Side-chain replacements in an antibody Fv directed at Spo0A

The starting design was an antibody Fv whose heavy and light variable domains sat together against a helix and the neighbouring loops of the bacterial sporulation initiation factor Spo0A. All structures and changes in binding described here were computed, and none was measured. Residues are numbered sequentially along each chain.

Target sequence: MNQFKKILKKIAKKEGIRVEDVYREMQTAIDAGYYNPDPSIQAAWEKIPLACGKPKPEDVIAYCVKQIKI

Starting design: VH: EVQLQQSGAELVKPGASVKLSCKASGYTFTSYDMHWVKQRPGRGLEWIGRIDPDNGNTKYNLKFKSKATLTVDKPSSTAYMQLSSLTSEDSAVYYCARDNVRNPPALDYWGQGTTLTVSS VL: QAVVTQESALTTSPGETVTLTCRSSTGDVAGNYFVNWVQEKPRHLFTGLIGGTSIRLPGVPARFSGSLIGNKAALTITGAQTEDEAIYFCALATLTNYVFGGGTKLTVL

Modelled complex:
């Protein structure tokens, strides 16, 4: 969670926008992929652990960080 | 237990606006999109739109884009739909429904409906 | 915009298997839409049954199953029960739209 906030702040500073806007744009991109009925795209989303609800930027970033450390 | 409790029936005049509410309980409100659906006798169900309660982002059926406005209040776990410039065509039962966002998405829990009557 | 077509009414008996269908005017369902099935019982009691063509939602009885038959989506009730008398809607959904069918009134006699 602390690493997630650091990533957001770095992107926000680099892009010259608010952290809140970075988060919203990340969620918009996630929704575009998640609500895609293409079976291959749906299969890719099944690999991401979710506690409840739809994928959030936190879930996606945590998954990506875990994949790098392998 | 997941529950969606909608506001009571409304009787309004043409040209007015109305704001319908949908209070969610029994789950994390900001983790699931909320949808609104219109039902008229003999006309079936029409999807109005959806809202992401976490960030306020909306998607609308183009038919309703100038008619309906979706909002949320996070502290009260309540979704709202405002309908403007009411006509008799807006007389219907309106539902909120939660998007089950597990793979794949579907509308799993529905509110009890709010009857709107637009009468001169 | 697609038109989603369902049988207007079907009659079955307790213990029988019945299949409701759902088709799009614009072509194949598979790969182009999420398919949702919803049950309406009296006094506006709506309950989600099936998402993603074949995924039974939590708490839905095992007698309900979703599938594809040809270019249509199907809801099958294996061993229908009297409490299954209801109106069944399908919906074809994308990121930006949900299109409901006209609903099928199922009578169980």
């Amino acid at each position: 969670m602390n690493q997630f906030k650091k990533i957001l702040k770095k992107i926000a500073k680099k892009e010259g926008i608010r952290v809140e806007d970075v988060y919203r744009e990340m969620q918009t991109a996630i929704d575009a992929g998640y609500y895609n009925p293409d079976p291959s795209i749906q299969a890719a989303w099944e690999k991401i652990p979710l506690a409840c609800g739809k994928p959030k930027p936190e879930d996606v970033i945590a998954y990506c960080v875990k994949q790098i450390k392998i | 237990e997941v529950q969606l409790q909608q506001s009571g029936a409304e009787l309004v005049k043409p040209g007015a606006s109305v704001k319908l509410s949908c209070k969610a309980s029994g789950y994390t409100f900001t983790s699931y999109d909320m949808h609104w659906v219109k039902q008229r006798p003999g006309r079936g169900l029409e999807w109005i739109g959806r809202i992401d309660p976490d960030n306020g982002n909306t998607k609308y059926n183009l038919k309703f884009k100038s008619k309906a406005t979706l909002t949320v209040d996070k502290p009260s776990s309540t979704a709202y739909m405002q309908l403007s410039s009411l006509t008799s065509e807006d007389s219907a039962v309106y539902y909120c429904a939660r998007d089950n966002v597990r793979n794949p998405p579907a509308l799993d829990y529905w509110g009890q409906g709010t009857t709107l009557t637009v009468s001169s | 915009q697609a038109v989603v077509t369902q049988e207007s009414a079907l009659t079955t008996s307790p213990g029988e298997t019945v299949t409701l269908t759902c088709r799009s005017s614009t072509g194949d369902v598979a790969g182009n839409y999420f398919v949702n099935w919803v049950q309406e019982k009296p006094r506006h009691l709506f309950t989600g049954l099936i998402g993603g063509t074949s995924i039974r939602l939590p708490g839905v009885p095992a007698r309900f199953s979703g599938s594809l038959i040809g270019n249509k989506a199907a809801l099958t009730i294996t061993g229908a029960q009297t409490e299954d008398e209801a109106i069944y809607f399908c919906a074809l959904a994308t990121l930006t739209n949900y299109v409901f069918g006209g609903g099928t009134k199922l009578t169980v006699l």

Heavy CDR-H1 and CDR-H2 faced the target loop running from C52 to K56, where heavy D33 and D52 formed salt bridges with K54 and heavy D54 formed one with K56. CDR-H3 lay against the target's helical tyrosines Y34 and Y35, while light F34 and L95 packed around Y35 and its neighbours.

The first variant was heavy D52A+R102W+P105I. Heavy D52 had paired with target K54, close to the like charge of target D31; heavy R102 had grazed target Y34, A51 and C52; and heavy P105 had rested on target Y35. In the model, binding moved sharply downward, and no reliable pose emerged. Losing the salt bridge could have been responsible, as could crowding or reshaping CDR-H3.

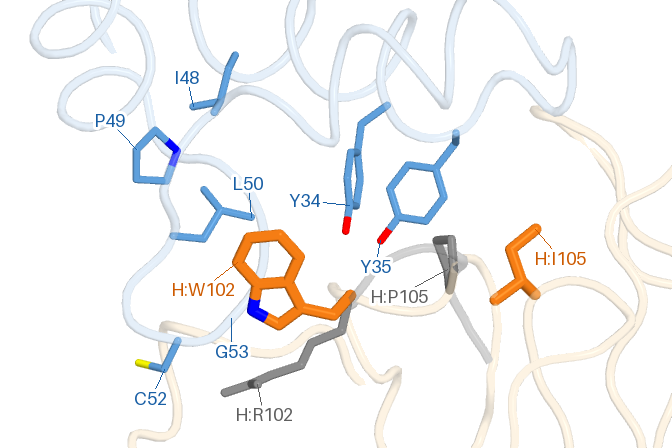
Heavy R102W+P105I overlaid on the earlier pose near target Y34, Y35 and I48 to P49, with old side chains gray, new ones orange and target residues blue. Only one of the repeated predictions is pictured each time, with dashes for its possible hydrogen bonds; a bond that most other predictions lack is treated as absent in the text.

Heavy D54S+N55I+N57A altered CDR-H2, where D54 had paired with target K56, N55 had brushed target R24 and Q27, and N57 had packed on target R24 and hydrogen-bonded to target T28. The combination was predicted to be neutral for binding and was not kept. Heavy S54 hydrogen-bonded to target K56, and heavy I55 packed on target Y23, R24 and Q27, its backbone bonding to R24. These gains may have offset the lost salt bridge and the contacts surrendered by heavy A57.

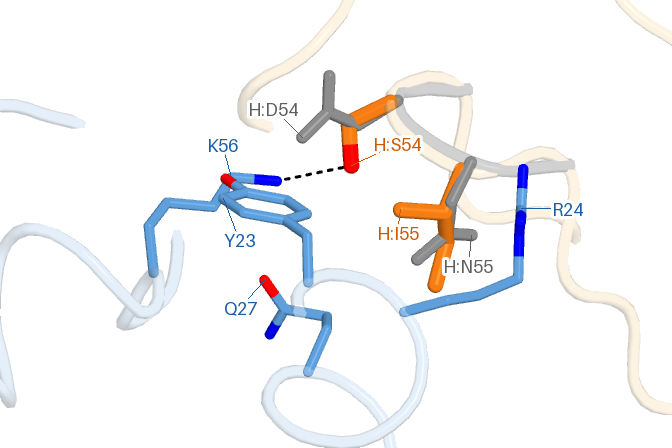
Heavy N55I+D54S beside target Y23, R24, Q27 and K56.

Heavy N57D+N103G replaced the asparagine at target R24 and T28 and another that hydrogen-bonded to target Y34 and packed on target E46. Against the working design, this was predicted to leave a far poorer binder, with no dependable placement. Glycine may have loosened CDR-H3, or the added negative charge may have been unwelcome in an already acidic CDR-H2.

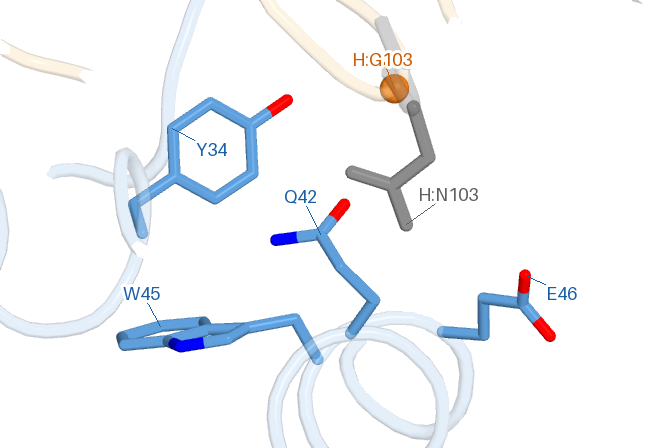
Heavy N103G overlaid on the earlier pose near target Y34, Q42, W45 and E46.

In light F34I+T94A, the outgoing phenylalanine had lain across target Y35, N36, P37 and Q42, whereas the threonine had only skimmed Y35. The variant gave a large predicted loss of affinity and could not be positioned with confidence. A branched isoleucine probably could not cover the surface that the flat ring had, although the two replacements were not separated.

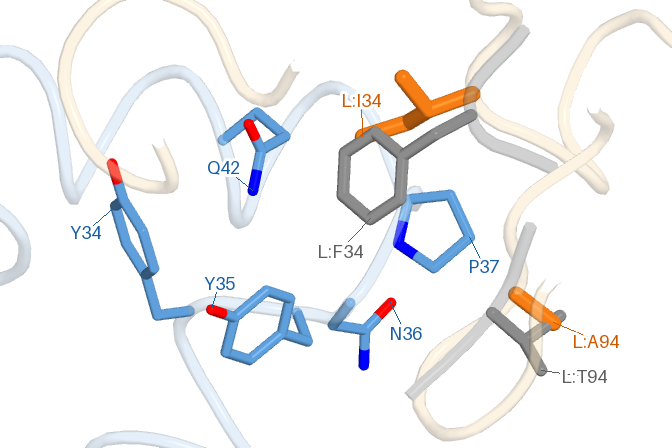
Light F34I+T94A overlaid on the earlier pose near target Y34 to P37 and Q42.

Heavy P104L+light L95G exchanged a proline that lightly touched target Q42 and a leucine that packed on target D31, A32 and Y35. Modelled binding afterwards was much weaker, and the pose was uncertain. Glycine would have removed the leucine's nonpolar cover from the target helix, and losing the proline may also have relaxed CDR-H3.

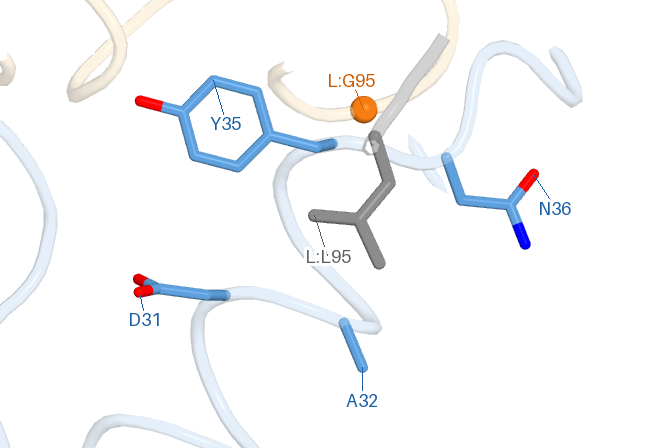
Light L95G overlaid on the earlier pose near target D31, A32, Y35 and N36.

Heavy D33A+V101L came next. Heavy D33, though near target D31, had linked target Y35 and K54 through a hydrogen bond and a salt bridge; heavy V101 had packed on target G53 and K54, its backbone bonding to target Y34. The model marked the variant as probably far looser than the working design and offered no trustworthy pose. Alanine could supply neither polar link, and leucine may have been too bulky against the target loop.

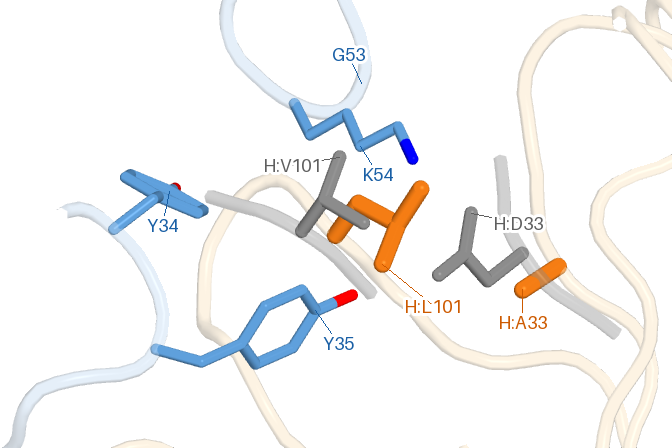
Heavy V101L+D33A near target Y34, Y35, G53 and K54.

Heavy P105Y+light A30G changed the proline on target Y35 and a CDR-L1 alanine with no steady target contact. Predicted binding moved upward, and this became the working design. Heavy Y105 still packed on target Y35, and heavy P104 now met both target Y34 and Y35, although a backbone bond from heavy S31 to target K54 lapsed and heavy R50 came near that lysine's like charge. Better packing around the target tyrosines was a plausible cause, but an indirect effect of the glycine could not be excluded.

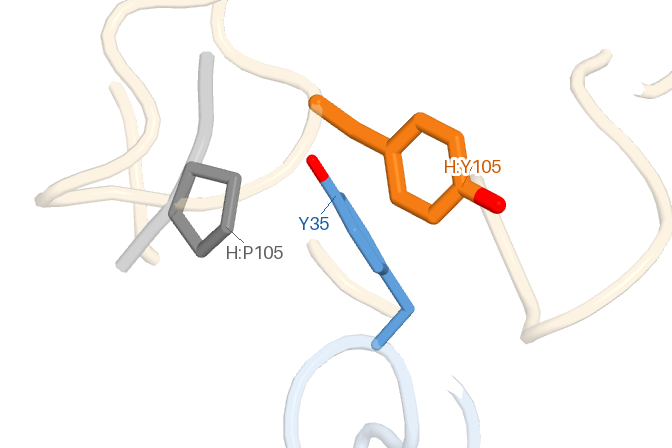
Heavy P105Y beside target Y35, with the old binder laid onto the new pose.

Heavy D99E+N103R lengthened an aspartate that just reached target Y35 and an asparagine that by now made no steady contact. The pair was computed to be neutral for binding and was set aside. Heavy E99 packed on and hydrogen-bonded to target Y35, and heavy R103 formed a salt bridge with target E46. Packing lost between heavy V101 and target K54, and between light L95 and target A32, may have cancelled these gains.

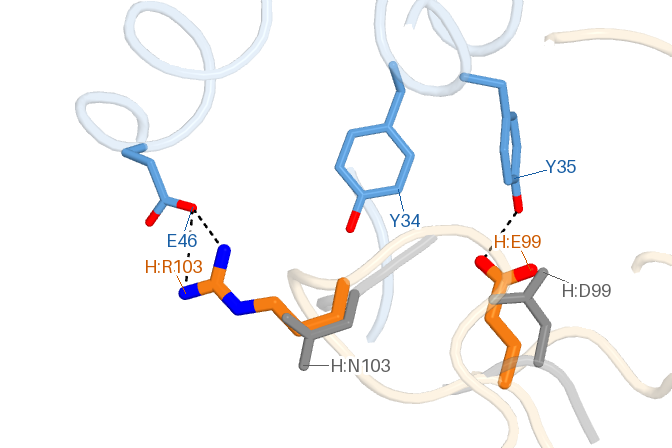
Heavy D99E+N103R near target Y34, Y35 and E46.

Heavy D99E+light Y98E paired the same replacement near target Y35 with one at a CDR-L3 tyrosine lacking steady target contact. This was predicted to make a better binder, and both were carried forward. The longer heavy E99 again bonded to target Y35, while light E98 stayed out of contact. Heavy T28 gained packing on target C52 and heavy S31 regained its backbone bond, but heavy N57 and V101 lost hydrogen bonds. The contacts did not explain why this pairing outdid the previous one.

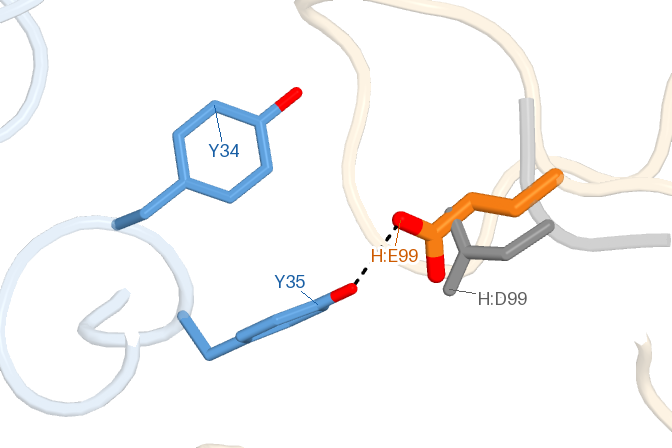
Heavy D99E beside target Y34 and Y35.

Heavy N103R+light T94H replaced two marginal residues, the first grazing target Y34 and the second target Y35 and P37. Predicted affinity was roughly level with that of the working design, which stood. Heavy R103 again reached target E46 and light H94 packed on target P37, but light L95 slipped off target A32. An exposed salt bridge may repay little more than the cost of displacing water from its charges.

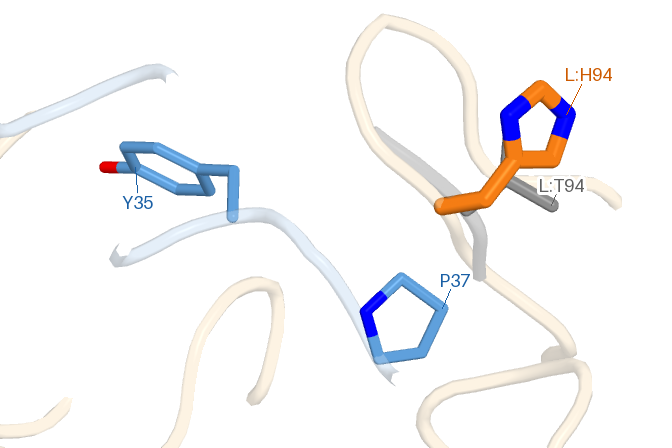
Light T94H beside target Y35 and P37.

Heavy D52S+light F34Y removed a carboxylate paired with target K54 and added a hydroxyl to the ring lying over target Y35 to P37 and Q42. Binding was computed to be much weaker, with no credible pose. As with the earlier alanine, an uncharged heavy residue 52 could not balance the lysine, though the hydroxyl may also have fitted poorly.

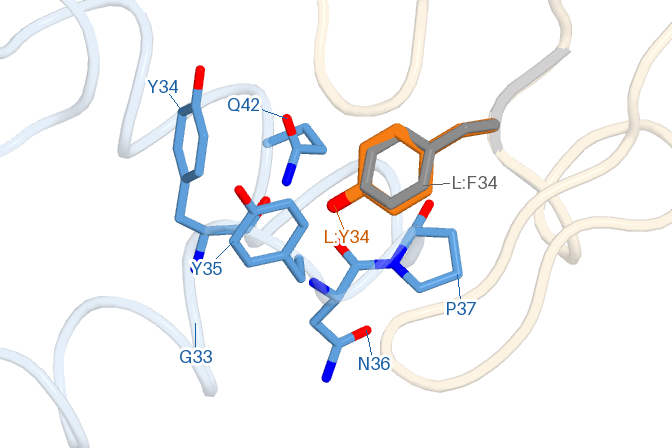
Light F34Y overlaid on the earlier pose near target G33 to P37 and Q42.

In heavy S31A+N103R+D108E, the serine had packed on target C52 and made a backbone bond with target K54, the asparagine had grazed target Y34, and the aspartate had no steady contact. The model flagged the variant as probably tighter, and it became the working design. Heavy A31 kept the serine's contacts, R103 paired with target E46, and E108 remained out of contact; the backbone bond to target Y34 passed from heavy R102 to V101. Alanine may have suited the fairly nonpolar cysteine, since the arginine had brought no net gain in its earlier pairings.

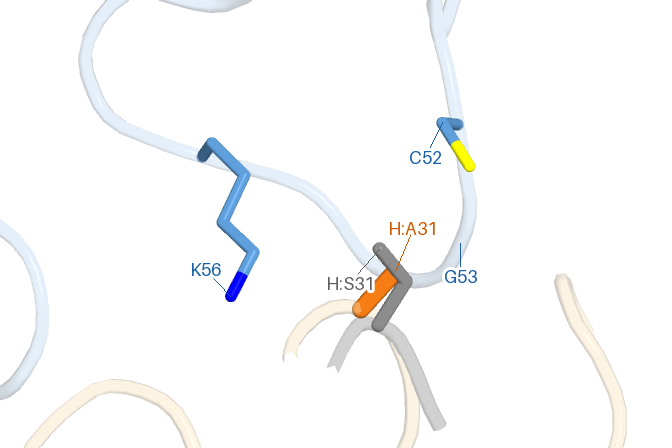
Heavy S31A beside target C52, G53 and K56.

Heavy D52P+P104E replaced the aspartate at target K54 and the proline now packed on target Y34 and Y35. According to the model, binding fell steeply and the pose became unreliable. Once more the salt bridge was forfeited, while a flexible, charged glutamate seemed a poor substitute for proline against aromatic rings.

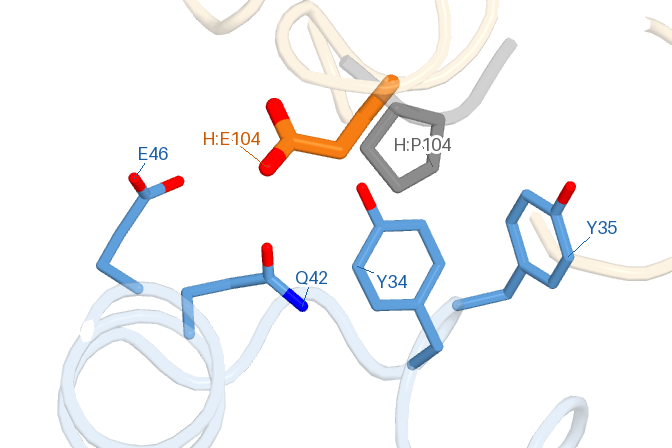
Heavy P104E near target Y34, Y35, Q42 and E46.

Heavy T30I+Y32R altered CDR-H1, where the threonine's backbone had bonded to target K56 and the tyrosine had packed on target G53. The pair was predicted to be unfavorable for binding. Neither new residue held a steady contact, and light L95 left target A32. An aromatic ring can lie flat over glycine, whereas arginine probably fitted less well and brought positive charge toward a lysine-bearing loop.

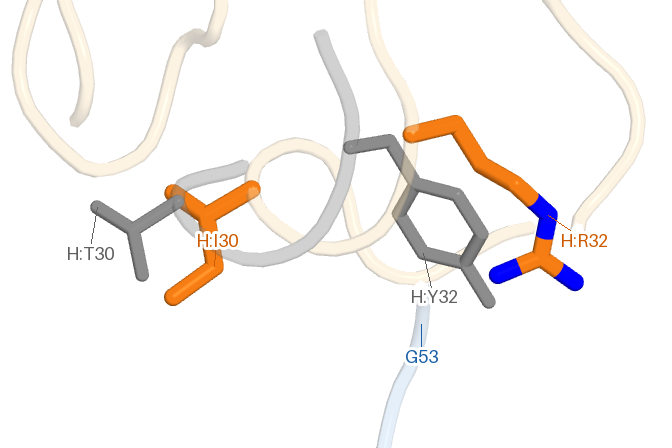
Heavy Y32R+T30I near target G53.

Heavy D33Y+light Y33R exchanged the aspartate linking target Y35 and K54 and a tyrosine at the edge of target P37. The prediction was a far poorer binder that could not be placed reliably. Tyrosine, like alanine before it, lacked the charge to pair with target K54, which suggested a common cause, though neither was tested alone.

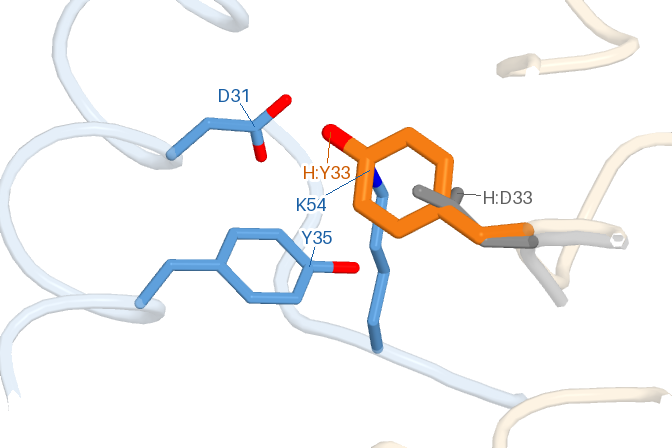
Heavy D33Y overlaid on the earlier pose near target D31, Y35 and K54.

Heavy A31S+R103N restored the original residues at the contacts with target C52 and E46, leaving heavy E108 in place. The result was a predicted loss of affinity. Heavy S31 made the same contacts as the alanine, but heavy N103 gave up the salt bridge and only grazed target Y34. This implied that the alanine, the arginine or both had contributed to the earlier gain.

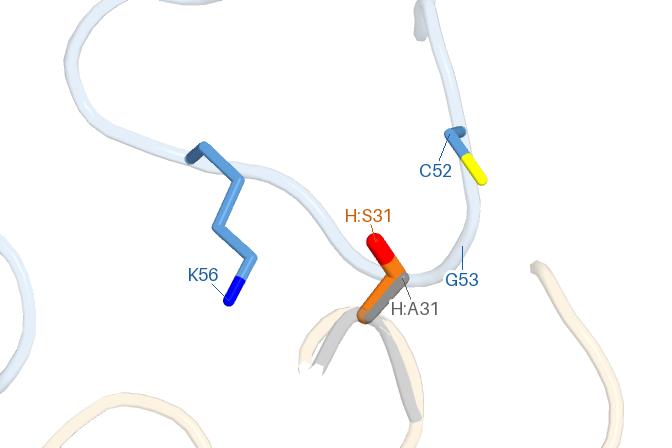
Heavy A31S beside target C52, G53 and K56.

Heavy A31D+V101L+Y105P changed the alanine on target C52 and K54, the valine on target Y34 and G53, and the tyrosine on target Y35. Expected binding was much weaker. Heavy D31 gained a salt bridge with target K56 and heavy L101 packed on target C52 and G53, but their backbone bonds to target K54 and Y34 disappeared, and heavy P105 scarcely reached target Y35. The new contacts apparently could not compensate for these losses.

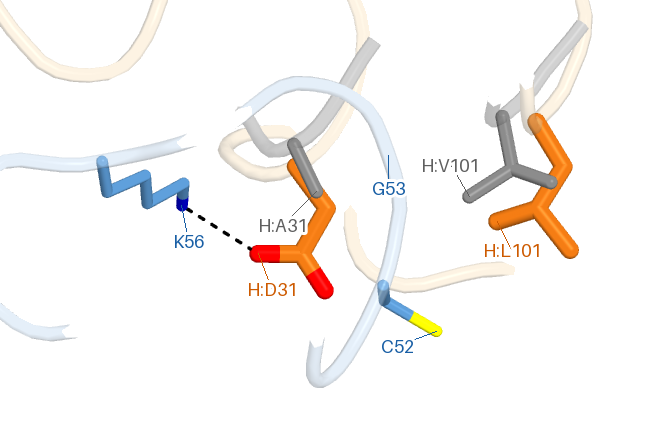
Heavy A31D+V101L near target C52, G53 and K56.

The best design overall therefore carried heavy S31A+D99E+N103R+P105Y+D108E and light A30G+Y98E. It was predicted to bind far better than the start, with a confidently modelled interface.

Final design: VH: EVQLQQSGAELVKPGASVKLSCKASGYTFTAYDMHWVKQRPGRGLEWIGRIDPDNGNTKYNLKFKSKATLTVDKPSSTAYMQLSSLTSEDSAVYYCARENVRRPYALEYWGQGTTLTVSS VL: QAVVTQESALTTSPGETVTLTCRSSTGDVGGNYFVNWVQEKPRHLFTGLIGGTSIRLPGVPARFSGSLIGNKAALTITGAQTEDEAIYFCALATLTNEVFGGGTKLTVL

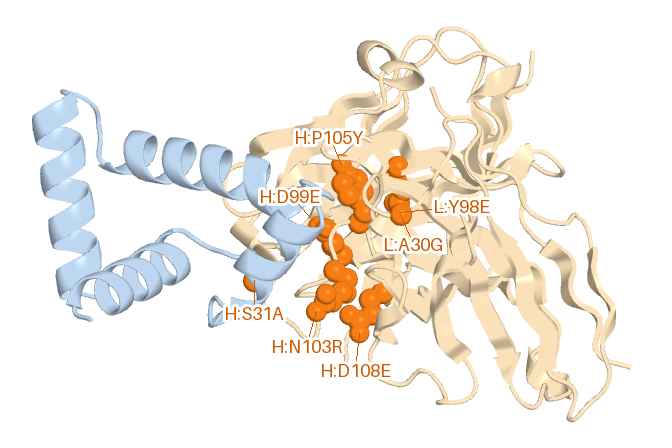
The final complex, with the target pale blue, the binder pale orange and side chains differing from the start as orange spheres.

The predictions favored a binder that enclosed target Y35 and answered the charge of target K54, although every variant combined replacements and single assignments remain inferences. Around Y35 they favored rings and nonpolar side chains, namely heavy P104 and Y105 and light F34 and L95, with hydrogen bonds from heavy D33 and E99. At K54 they favored aspartates at heavy 33 and 52, despite the nearby target D31. Along target C52 and G53, a small heavy A31, an aromatic heavy Y32 and a compact heavy V101 were preferred, with backbone bonds intact. Heavy R103 suited target E46 but was not sufficient for a predicted gain, and heavy 54, 55 and 57 tolerated some change. The changes to avoid were removing either aspartate at target K54, stripping the packing from target Y35, and trading close fit along the target loop for additional charge.